Researcher: A tryptophan on a strand, with a leucine and methionines nearby, marks this site on a UspA domain-containing protein from Frankiaceae.

The target sequence is: MDDRVRILVGVDGSSSSETALRWALREAALWAATASPSGTDHREKSIVTVLLAWTADHMPSGGPHTARVFDHDGLVRMGTQTLERSVRRVGASVPGVELRQLIVHDEPVAALVRAARDADVIVVGERGLGPLRRDTAGSISQGLADHAPVPVVITRPPAMEGTGGNMNAGCLTCDRRPVVVGVDSSDSSLCALRWAARAAAVRRVPLRVVHAWGCDEPVGGDAHATSGGARTRRAREIIDYAVTFGLDDDIDVTLEPIVSSEPAIRALLRASRDAQLLVLGSRGLSGMARLTYGSVSHQCLLFGTSDLAVVRTLHRLPS

The starting minibinder, 65 residues long, is: MSFYLRVYLKLLVLVLVQELGEEKVRETIKEFKEYLKENGYLEEEEEDDFDEVFEELLEEFMSAR

Here is the predicted structure of the unmutated complex.
Amino acid sequence: MDDRVRILVGVDGSSSSETALRWALREAALWAATASPSGTDHREKSIVTVLLAWTADHMPSGGPHTARVFDHDGLVRMGTQTLERSVRRVGASVPGVELRQLIVHDEPVAALVRAARDADVIVVGERGLGPLRRDTAGSISQGLADHAPVPVVITRPPAMEGTGGNMNAGCLTCDRRPVVVGVDSSDSSLCALRWAARAAAVRRVPLRVVHAWGCDEPVGGDAHATSGGARTRRAREIIDYAVTFGLDDDIDVTLEPIVSSEPAIRALLRASRDAQLLVLGSRGLSGMARLTYGSVSHQCLLFGTSDLAVVRTLHRLPS
Amino acid sequence: MSFYLRVYLKLLVLVLVQELGEEKVRETIKEFKEYLKENGYLEEEEEDDFDEVFEELLEEFMSAR
């Protein structure tokens, strides 16, 4: 909560999940560096918990060899080896960051949601955490977005620069691209704004605050276009309100408001094309963007190029 | 490479080494790798990991007979 962060990462040994692990370690390192400015004793480190979930339902079935090779302890050992190889490939020694590893016998979404009670954020790769093919990764991300008690970050394959790259050096200081957040007047968009502002502040990059009032649905005539000036001013007021009531007065971040007459999906994809992170609320944008959570977030997942964070209003509720 | 692919590979190698000589096992696994790539189960950046895991499994099972 305060100066440390607890990150939960879903890892299954795939390159997609290792991208998520790299992101998590980089994030934890950013927070660890921020925690030192006070010069106080910071005995508690930021934590990255790497979780591999497995279930018998996805194992090869039948056959006399299966029982001899894949008993429970054997599968746990294989899971441990898979995690250890990923950690070794990523190069996970980061000052101020404690790495924890968990092997869990459960479905990935259920395991991550349960473990997230002790985390501030879940991170997963854009491809799923199971035997599913790449094109079904959206079902894991959707399940987490629907059920996770904390924000969920879905990472994308890295750009070709720093290929195969060691994420330990130089690269941590190189990403100056902005963070982008979509806002309306909903509670979830205010939560998203707050989270995104903290992400931008710790990265020391600008935060682009986007409000879009366009509609994809064709309507008779273009009378809406003739009122563009008034709608633009109203859109600015919506951003100003969100900033005033969503952000702490003392947050140190450069804000870049963007208003758009385009539909929310198109405006967000365009504004985030050169961004390192796009942040959205879990619930739909205002009545102008009458899309359910799954529609806007899902299309941004399918067609966007930046990492995606989805923030719920109910994250970390007292129990 | 994913945990489940690693599980499948281990089972396959175990079975193959009981029936075939090393050279034929390697040939068969090479064909399996191409199948995985064509069907999207193995990404290009995961190929070196696949090869390393296969060599470890082959060494394990051949030394155990």

How do they meet?

Modeller: All structures and binding outcomes here are computed predictions, not measurements. The binder's first helix lies along a largely hydrophobic surface, with its Phe3 against the target's Leu52, Trp54 and Met78. Acidic residues on its third helix face target Arg85 and Arg89.

Researcher: Take proline in place of Phe3, tryptophan in place of Arg6 and isoleucine in place of Val7. All three original residues touch target Met78. Does this mutant bind more strongly than its parent, meaning the best design so far?

Modeller: No, predicted binding weakens greatly, and no reliable pose emerges. Proline lacks both an aromatic ring and a backbone NH, which may matter where Phe3 hydrogen-bonds to the backbone of target Asp12, but the substitutions cannot be judged separately.

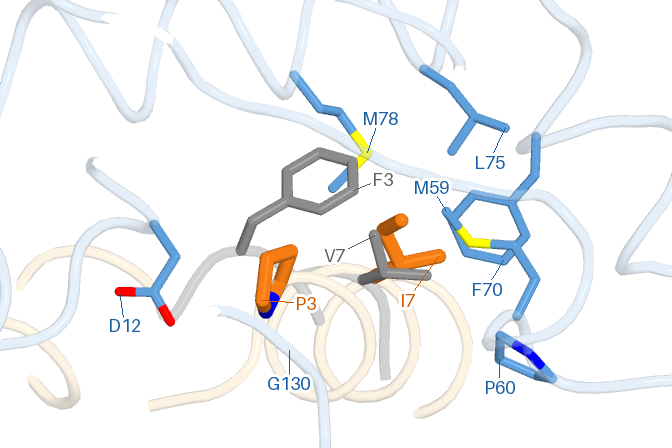
Proline in place of Phe3 and isoleucine in place of Val7, overlaid on the parent's pose, with old side chains gray, new ones orange and target residues, including Asp12 and Met78, blue. Throughout, dashed lines are the polar contacts of just the one model drawn; the text goes by what most predictions agree on, which may be fewer bonds.

Researcher: Binder Arg6 also hydrogen-bonds to target Gln81, while Gln18 and Val53 graze the target's His65 and Arg85. What is the verdict on asparagine in place of Arg6, phenylalanine in place of Gln18 and leucine in place of Val53?

Modeller: Detrimental, by prediction. The pose is uncertain, so contacts cannot explain the loss.

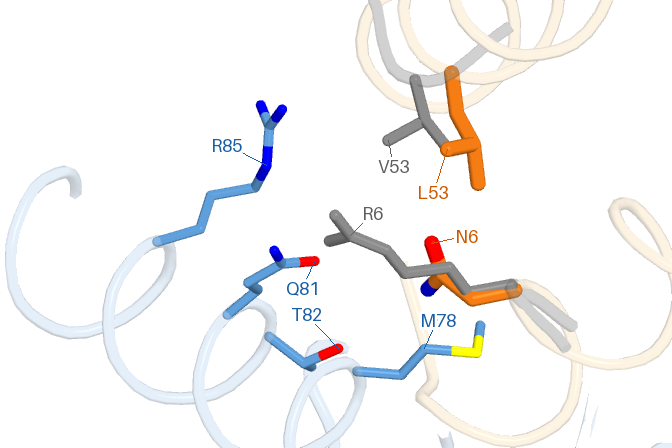
Asparagine in place of Arg6 and leucine in place of Val53, with target Gln81 and Arg85.

Researcher: Binder Leu11 rests against target Pro60, His65 and Phe70. True or false: phenylalanine in place of Leu11 would cost some binding.

Modeller: False; predicted binding is retained, though not improved, so the parent stays. The ring keeps target Pro60 and Phe70 and trades His65 for Thr66, apparently an even exchange.

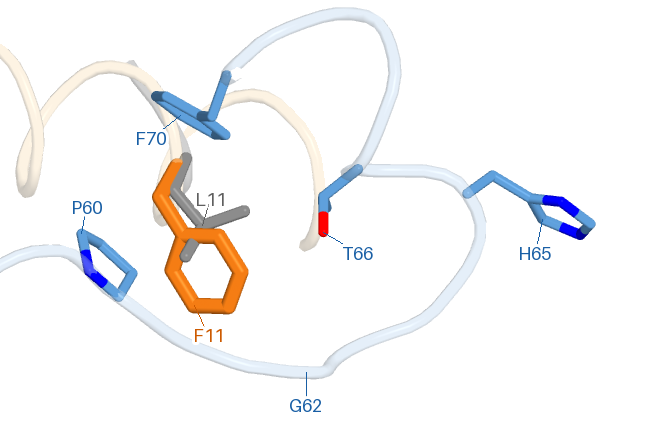
Phenylalanine in place of Leu11, with target Pro60, His65, Thr66 and Phe70.

Researcher: Suppose the parent acquires histidine in place of Phe3, methionine in place of Val7 and asparagine in place of Glu46. The first two sit on the hydrophobic surface, and Glu46 hydrogen-bonds to target Ser15. Which way would binding move?

Modeller: Steeply downward, the model predicts, leaving no dependable pose. Polar histidine may suit that surface poorly, though either companion could contribute.

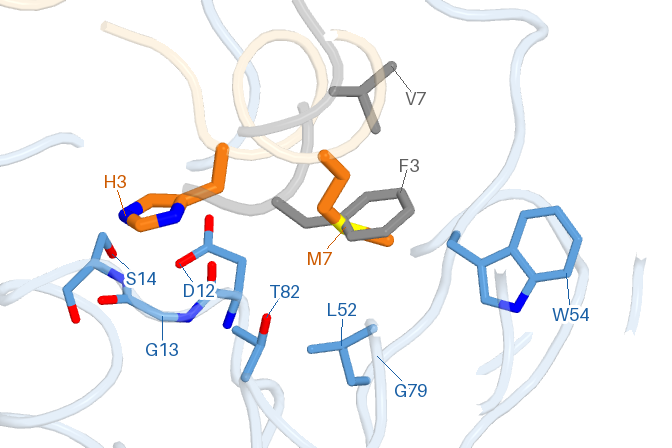
Histidine in place of Phe3 and methionine in place of Val7, with target Leu52 and Trp54.

Researcher: Binder Ser2 brushes target Asp12, Glu43 forms a salt bridge with target Arg127, and Glu45 skims target Ser15. Do valine in place of Ser2 and leucine in place of both Glu43 and Glu45 strengthen binding?

Modeller: No, modelled binding falls sharply. The placement is unclear, but greasy side chains plausibly fit this polar edge badly.

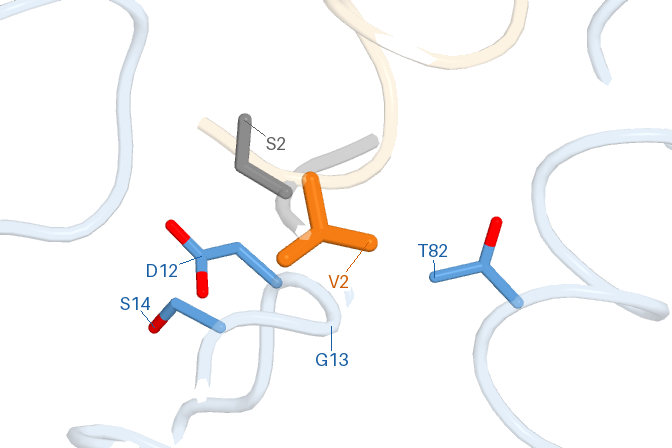
Valine in place of Ser2, overlaid on the parent's pose, with target Asp12, Gly13 and Ser14.

Researcher: Binder Met1 makes a backbone-to-backbone hydrogen bond with target Gly13. Your verdict on arginine in place of Met1?

Modeller: Highly detrimental in the prediction, with no trustworthy pose. Arginine could make the same backbone bond, so I suspect its charge, on a site already rich in arginines.

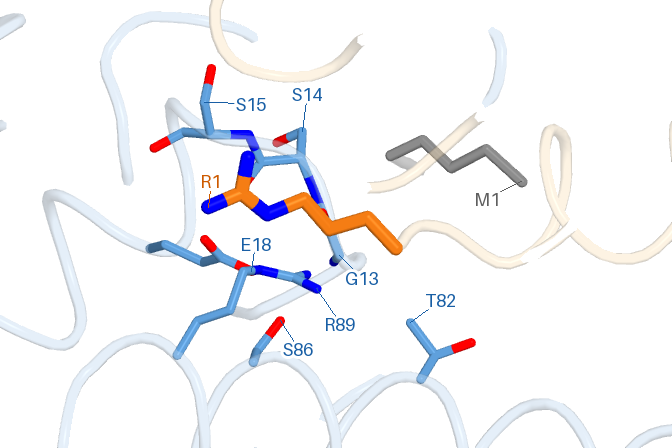
Arginine in place of Met1, overlaid on the parent's pose, with target Gly13 and Arg89.

Researcher: Consider isoleucine in place of Glu43, tryptophan in place of Glu46 and serine in place of Glu56. These glutamates engage target Arg127, Ser15 and Arg85, respectively. True or false: binding would suffer.

Modeller: True, much of the predicted binding is lost, and the pose is unresolved. Removing three acids probably spoils the match to the target's positive charges.

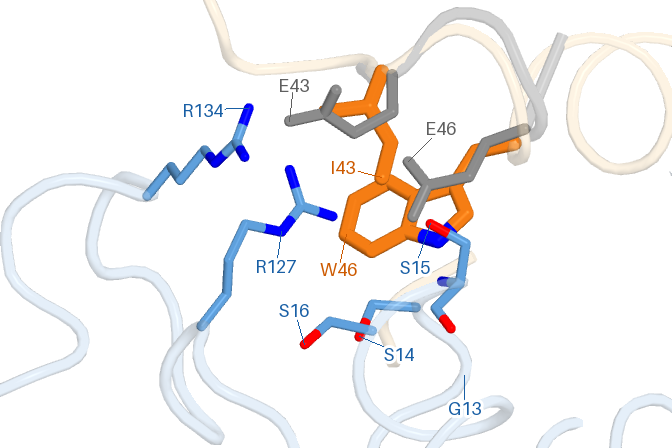
Tryptophan in place of Glu46 and isoleucine in place of Glu43, overlaid on the parent's pose, with target Ser15 and Arg127.

Researcher: Binder Val15 touches target His65, Tyr41 leans on target Arg133, and Leu36 has no lasting target contact. Where would binding go with threonine in place of Val15, alanine in place of Leu36 and isoleucine in place of Tyr41?

Modeller: Far downward, by prediction. Without a credible pose I can only guess that trimming Leu36 loosens the binder's own fold.

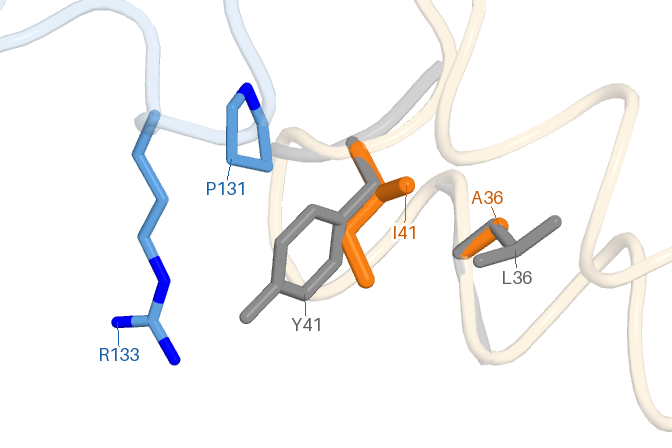
Isoleucine in place of Tyr41 and alanine in place of Leu36, overlaid on the parent's pose, with target Pro131 and Arg133.

Researcher: Now tryptophan in place of Phe3, aspartate in place of Glu43 and arginine in place of Glu46, at the contacts with target Trp54, Arg127 and Ser15. Is binding stronger?

Modeller: No, computed binding weakens, and the arrangement is uncertain. The larger ring may crowd its pocket, or the reversed charge may be unwelcome.

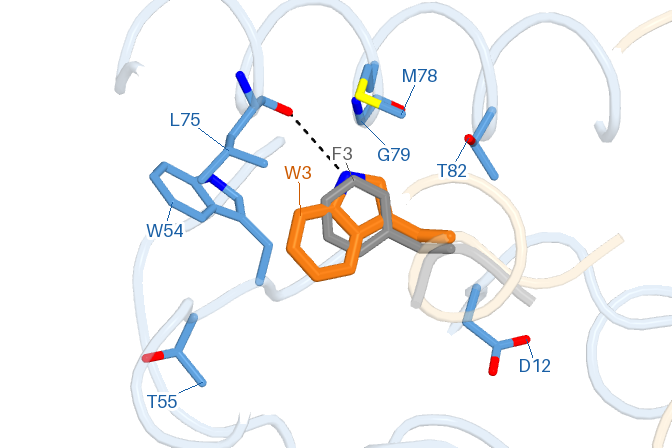
Tryptophan in place of Phe3, with target Trp54 and Met78.

Researcher: And the verdict on isoleucine in place of Phe3, proline in place of Val7 and serine in place of Glu46? The old side chains meet target Trp54, Phe70 and Ser15, respectively.

Modeller: Severely detrimental as modelled, with no settled pose. Proline probably disrupts the first helix, although its effect is not isolated.

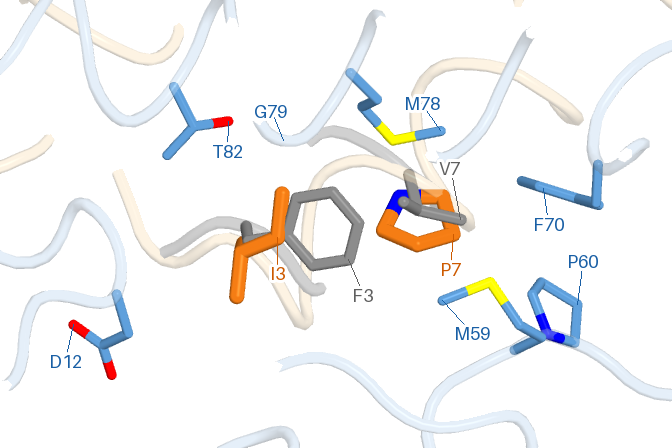
Isoleucine in place of Phe3 and proline in place of Val7, with target Met59, Phe70 and Met78.

Researcher: Take glutamate in place of Tyr41, alanine in place of Glu43 and asparagine in place of Glu45, which face target Arg133, Arg127 and Ser15. True or false: this costs binding.

Modeller: False; expected binding holds about level, and the parent stays. Glu41 still touches target Arg133, Asn45 hydrogen-bonds to target Ser15, and Ala43 only grazes that serine. The salt bridge to target Arg127 seems dispensable, at least in this combination.

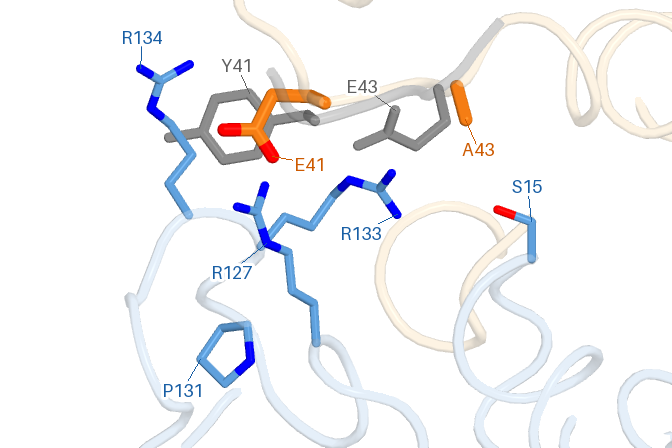
Glutamate in place of Tyr41 and alanine in place of Glu43, with target Arg127 and Arg133.

Researcher: Imagine phenylalanine in place of Leu11, tryptophan in place of Tyr41 and phenylalanine in place of Leu57. Leu11 meets target Pro60 and Phe70, Tyr41 meets target Arg133, and Leu57 has no stable target partner. Which way does binding move?

Modeller: Upward, the model predicts, and this mutant becomes the parent. Phe11 lies against target Pro60, Ser61, Thr66 and Phe70, Trp41 rests on target Arg133, and Phe57 just reaches target Met78. A broader ring may suit that arginine. Phe11 alone is neutral, so the gain probably needs at least one of the other substitutions.

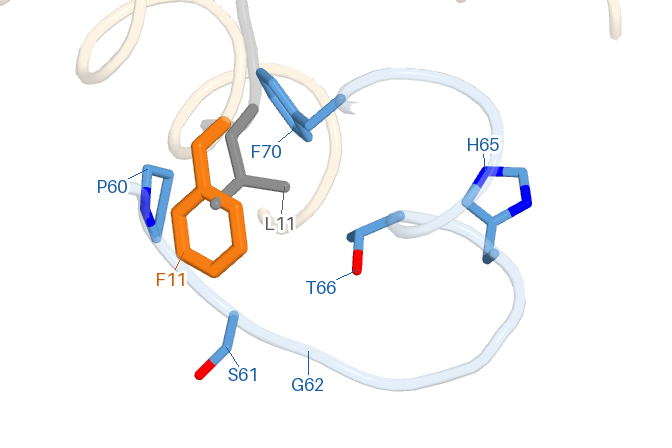
Phenylalanine in place of Leu11, with target Pro60, Ser61, Thr66 and Phe70.

Researcher: Binder Ser2 lightly contacts target Asp12, Gly13 and Ser14. Does arginine in place of Ser2 bring stronger binding?

Modeller: No, predicted binding weakens. Arg2 settles against target Ser14, but binder Glu46 loses packing and a hydrogen bond with target Ser15. The long cation may disturb that polar network.

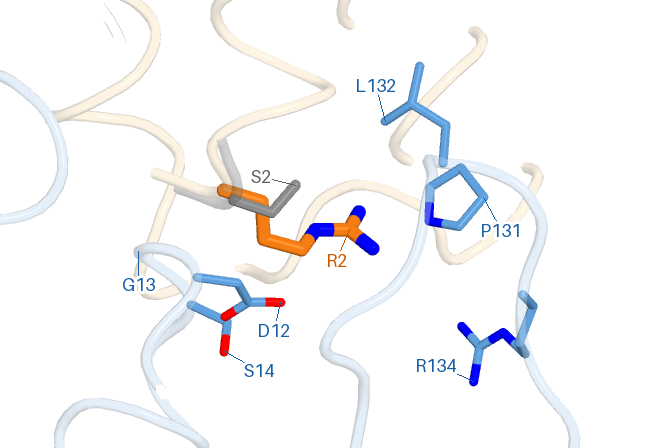
Arginine in place of Ser2, with target Asp12, Ser14 and Arg134.

Researcher: Your verdict on asparagine in place of Ser2, beside that same loop, with methionine in place of both Tyr8 and Leu14? Tyr8 hydrogen-bonds to the backbone of target His58 and touches target Pro60 and Leu132, while Leu14 touches target Thr66.

Modeller: Beneficial by prediction, so all three carry forward. Asn2 hydrogen-bonds to target Asp12 and the backbone of target Gly130, and Met14 spreads over target His65, Thr66, Val69 and Phe70. Met8 makes no consistent contact, so the gains presumably outweigh whatever the tyrosine supplies.

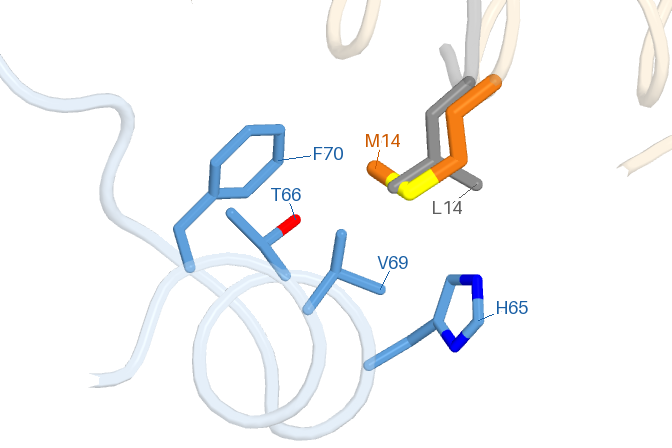
Methionine in place of Leu14, with target His65, Thr66, Val69 and Phe70.

Researcher: Binder Arg6 touches target Met78, hydrogen-bonds to target Gln81 and sits near target Arg85. True or false: glutamine in place of Arg6 would cost binding.

Modeller: False; it gains predicted binding and is kept. Gln6 hydrogen-bonds to target Thr82 and Arg85, while binder Glu52 shifts its salt bridge from target Arg85 to Arg88. A hydrogen bond replacing charge repulsion likely explains the gain. Asparagine and tryptophan also remove the charge, but may lack glutamine's fit or be masked by their accompanying substitutions.

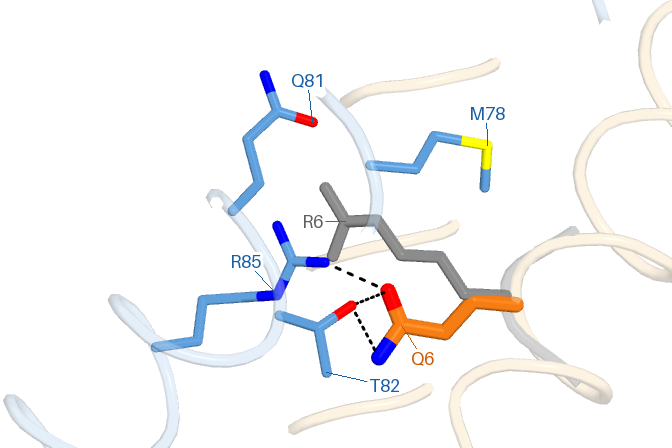
Glutamine in place of Arg6, with target Met78, Gln81, Thr82 and Arg85.

Researcher: Which design is best overall?

Modeller: This one, predicted to bind far better than the start. It carries Asn2, Gln6, Met8, Phe11, Met14, Trp41 and Phe57.

Its sequence is: MNFYLQVMLKFLVMVLVQELGEEKVRETIKEFKEYLKENGWLEEEEEDDFDEVFEEFLEEFMSAR

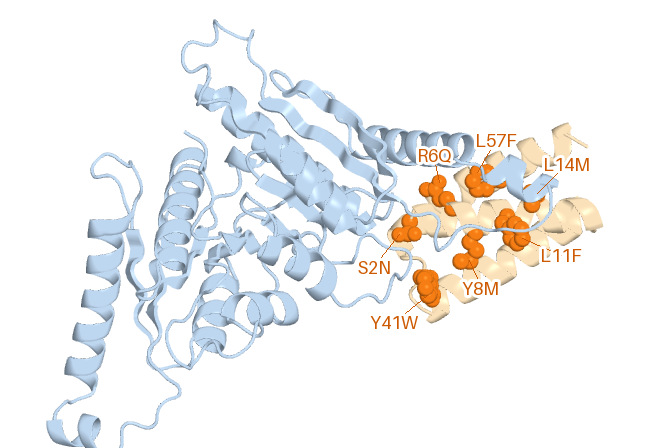
The whole final complex, target pale blue and binder pale orange, with side chains that differ from the start as orange spheres.

Researcher: So what does this target want from a binder?

Modeller: The predictions favor a first helix with a hydrophobic face: Phe3 against target Leu52, Trp54 and Met78, then Val7, leucine or phenylalanine at 11, and Met14 around target Phe70. Binder Met1, Phe3 and Tyr4 anchor it through hydrogen bonds to the target's backbone.

Around that core, they favor neutral hydrogen-bonding side chains, glutamine at 6 and perhaps asparagine at 2. The best design also sets Trp41 against target Arg133, Glu46 against target Ser15, and acids at 49, 52 and 56 opposite the target's arginines.

They disfavor arginine at binder positions 1, 2 and 6, each tested alone. Less certainly, because the substitutions come in groups, they disfavor replacing Phe3 or Glu46, putting proline in the first helix, and swapping acidic side chains for greasy ones.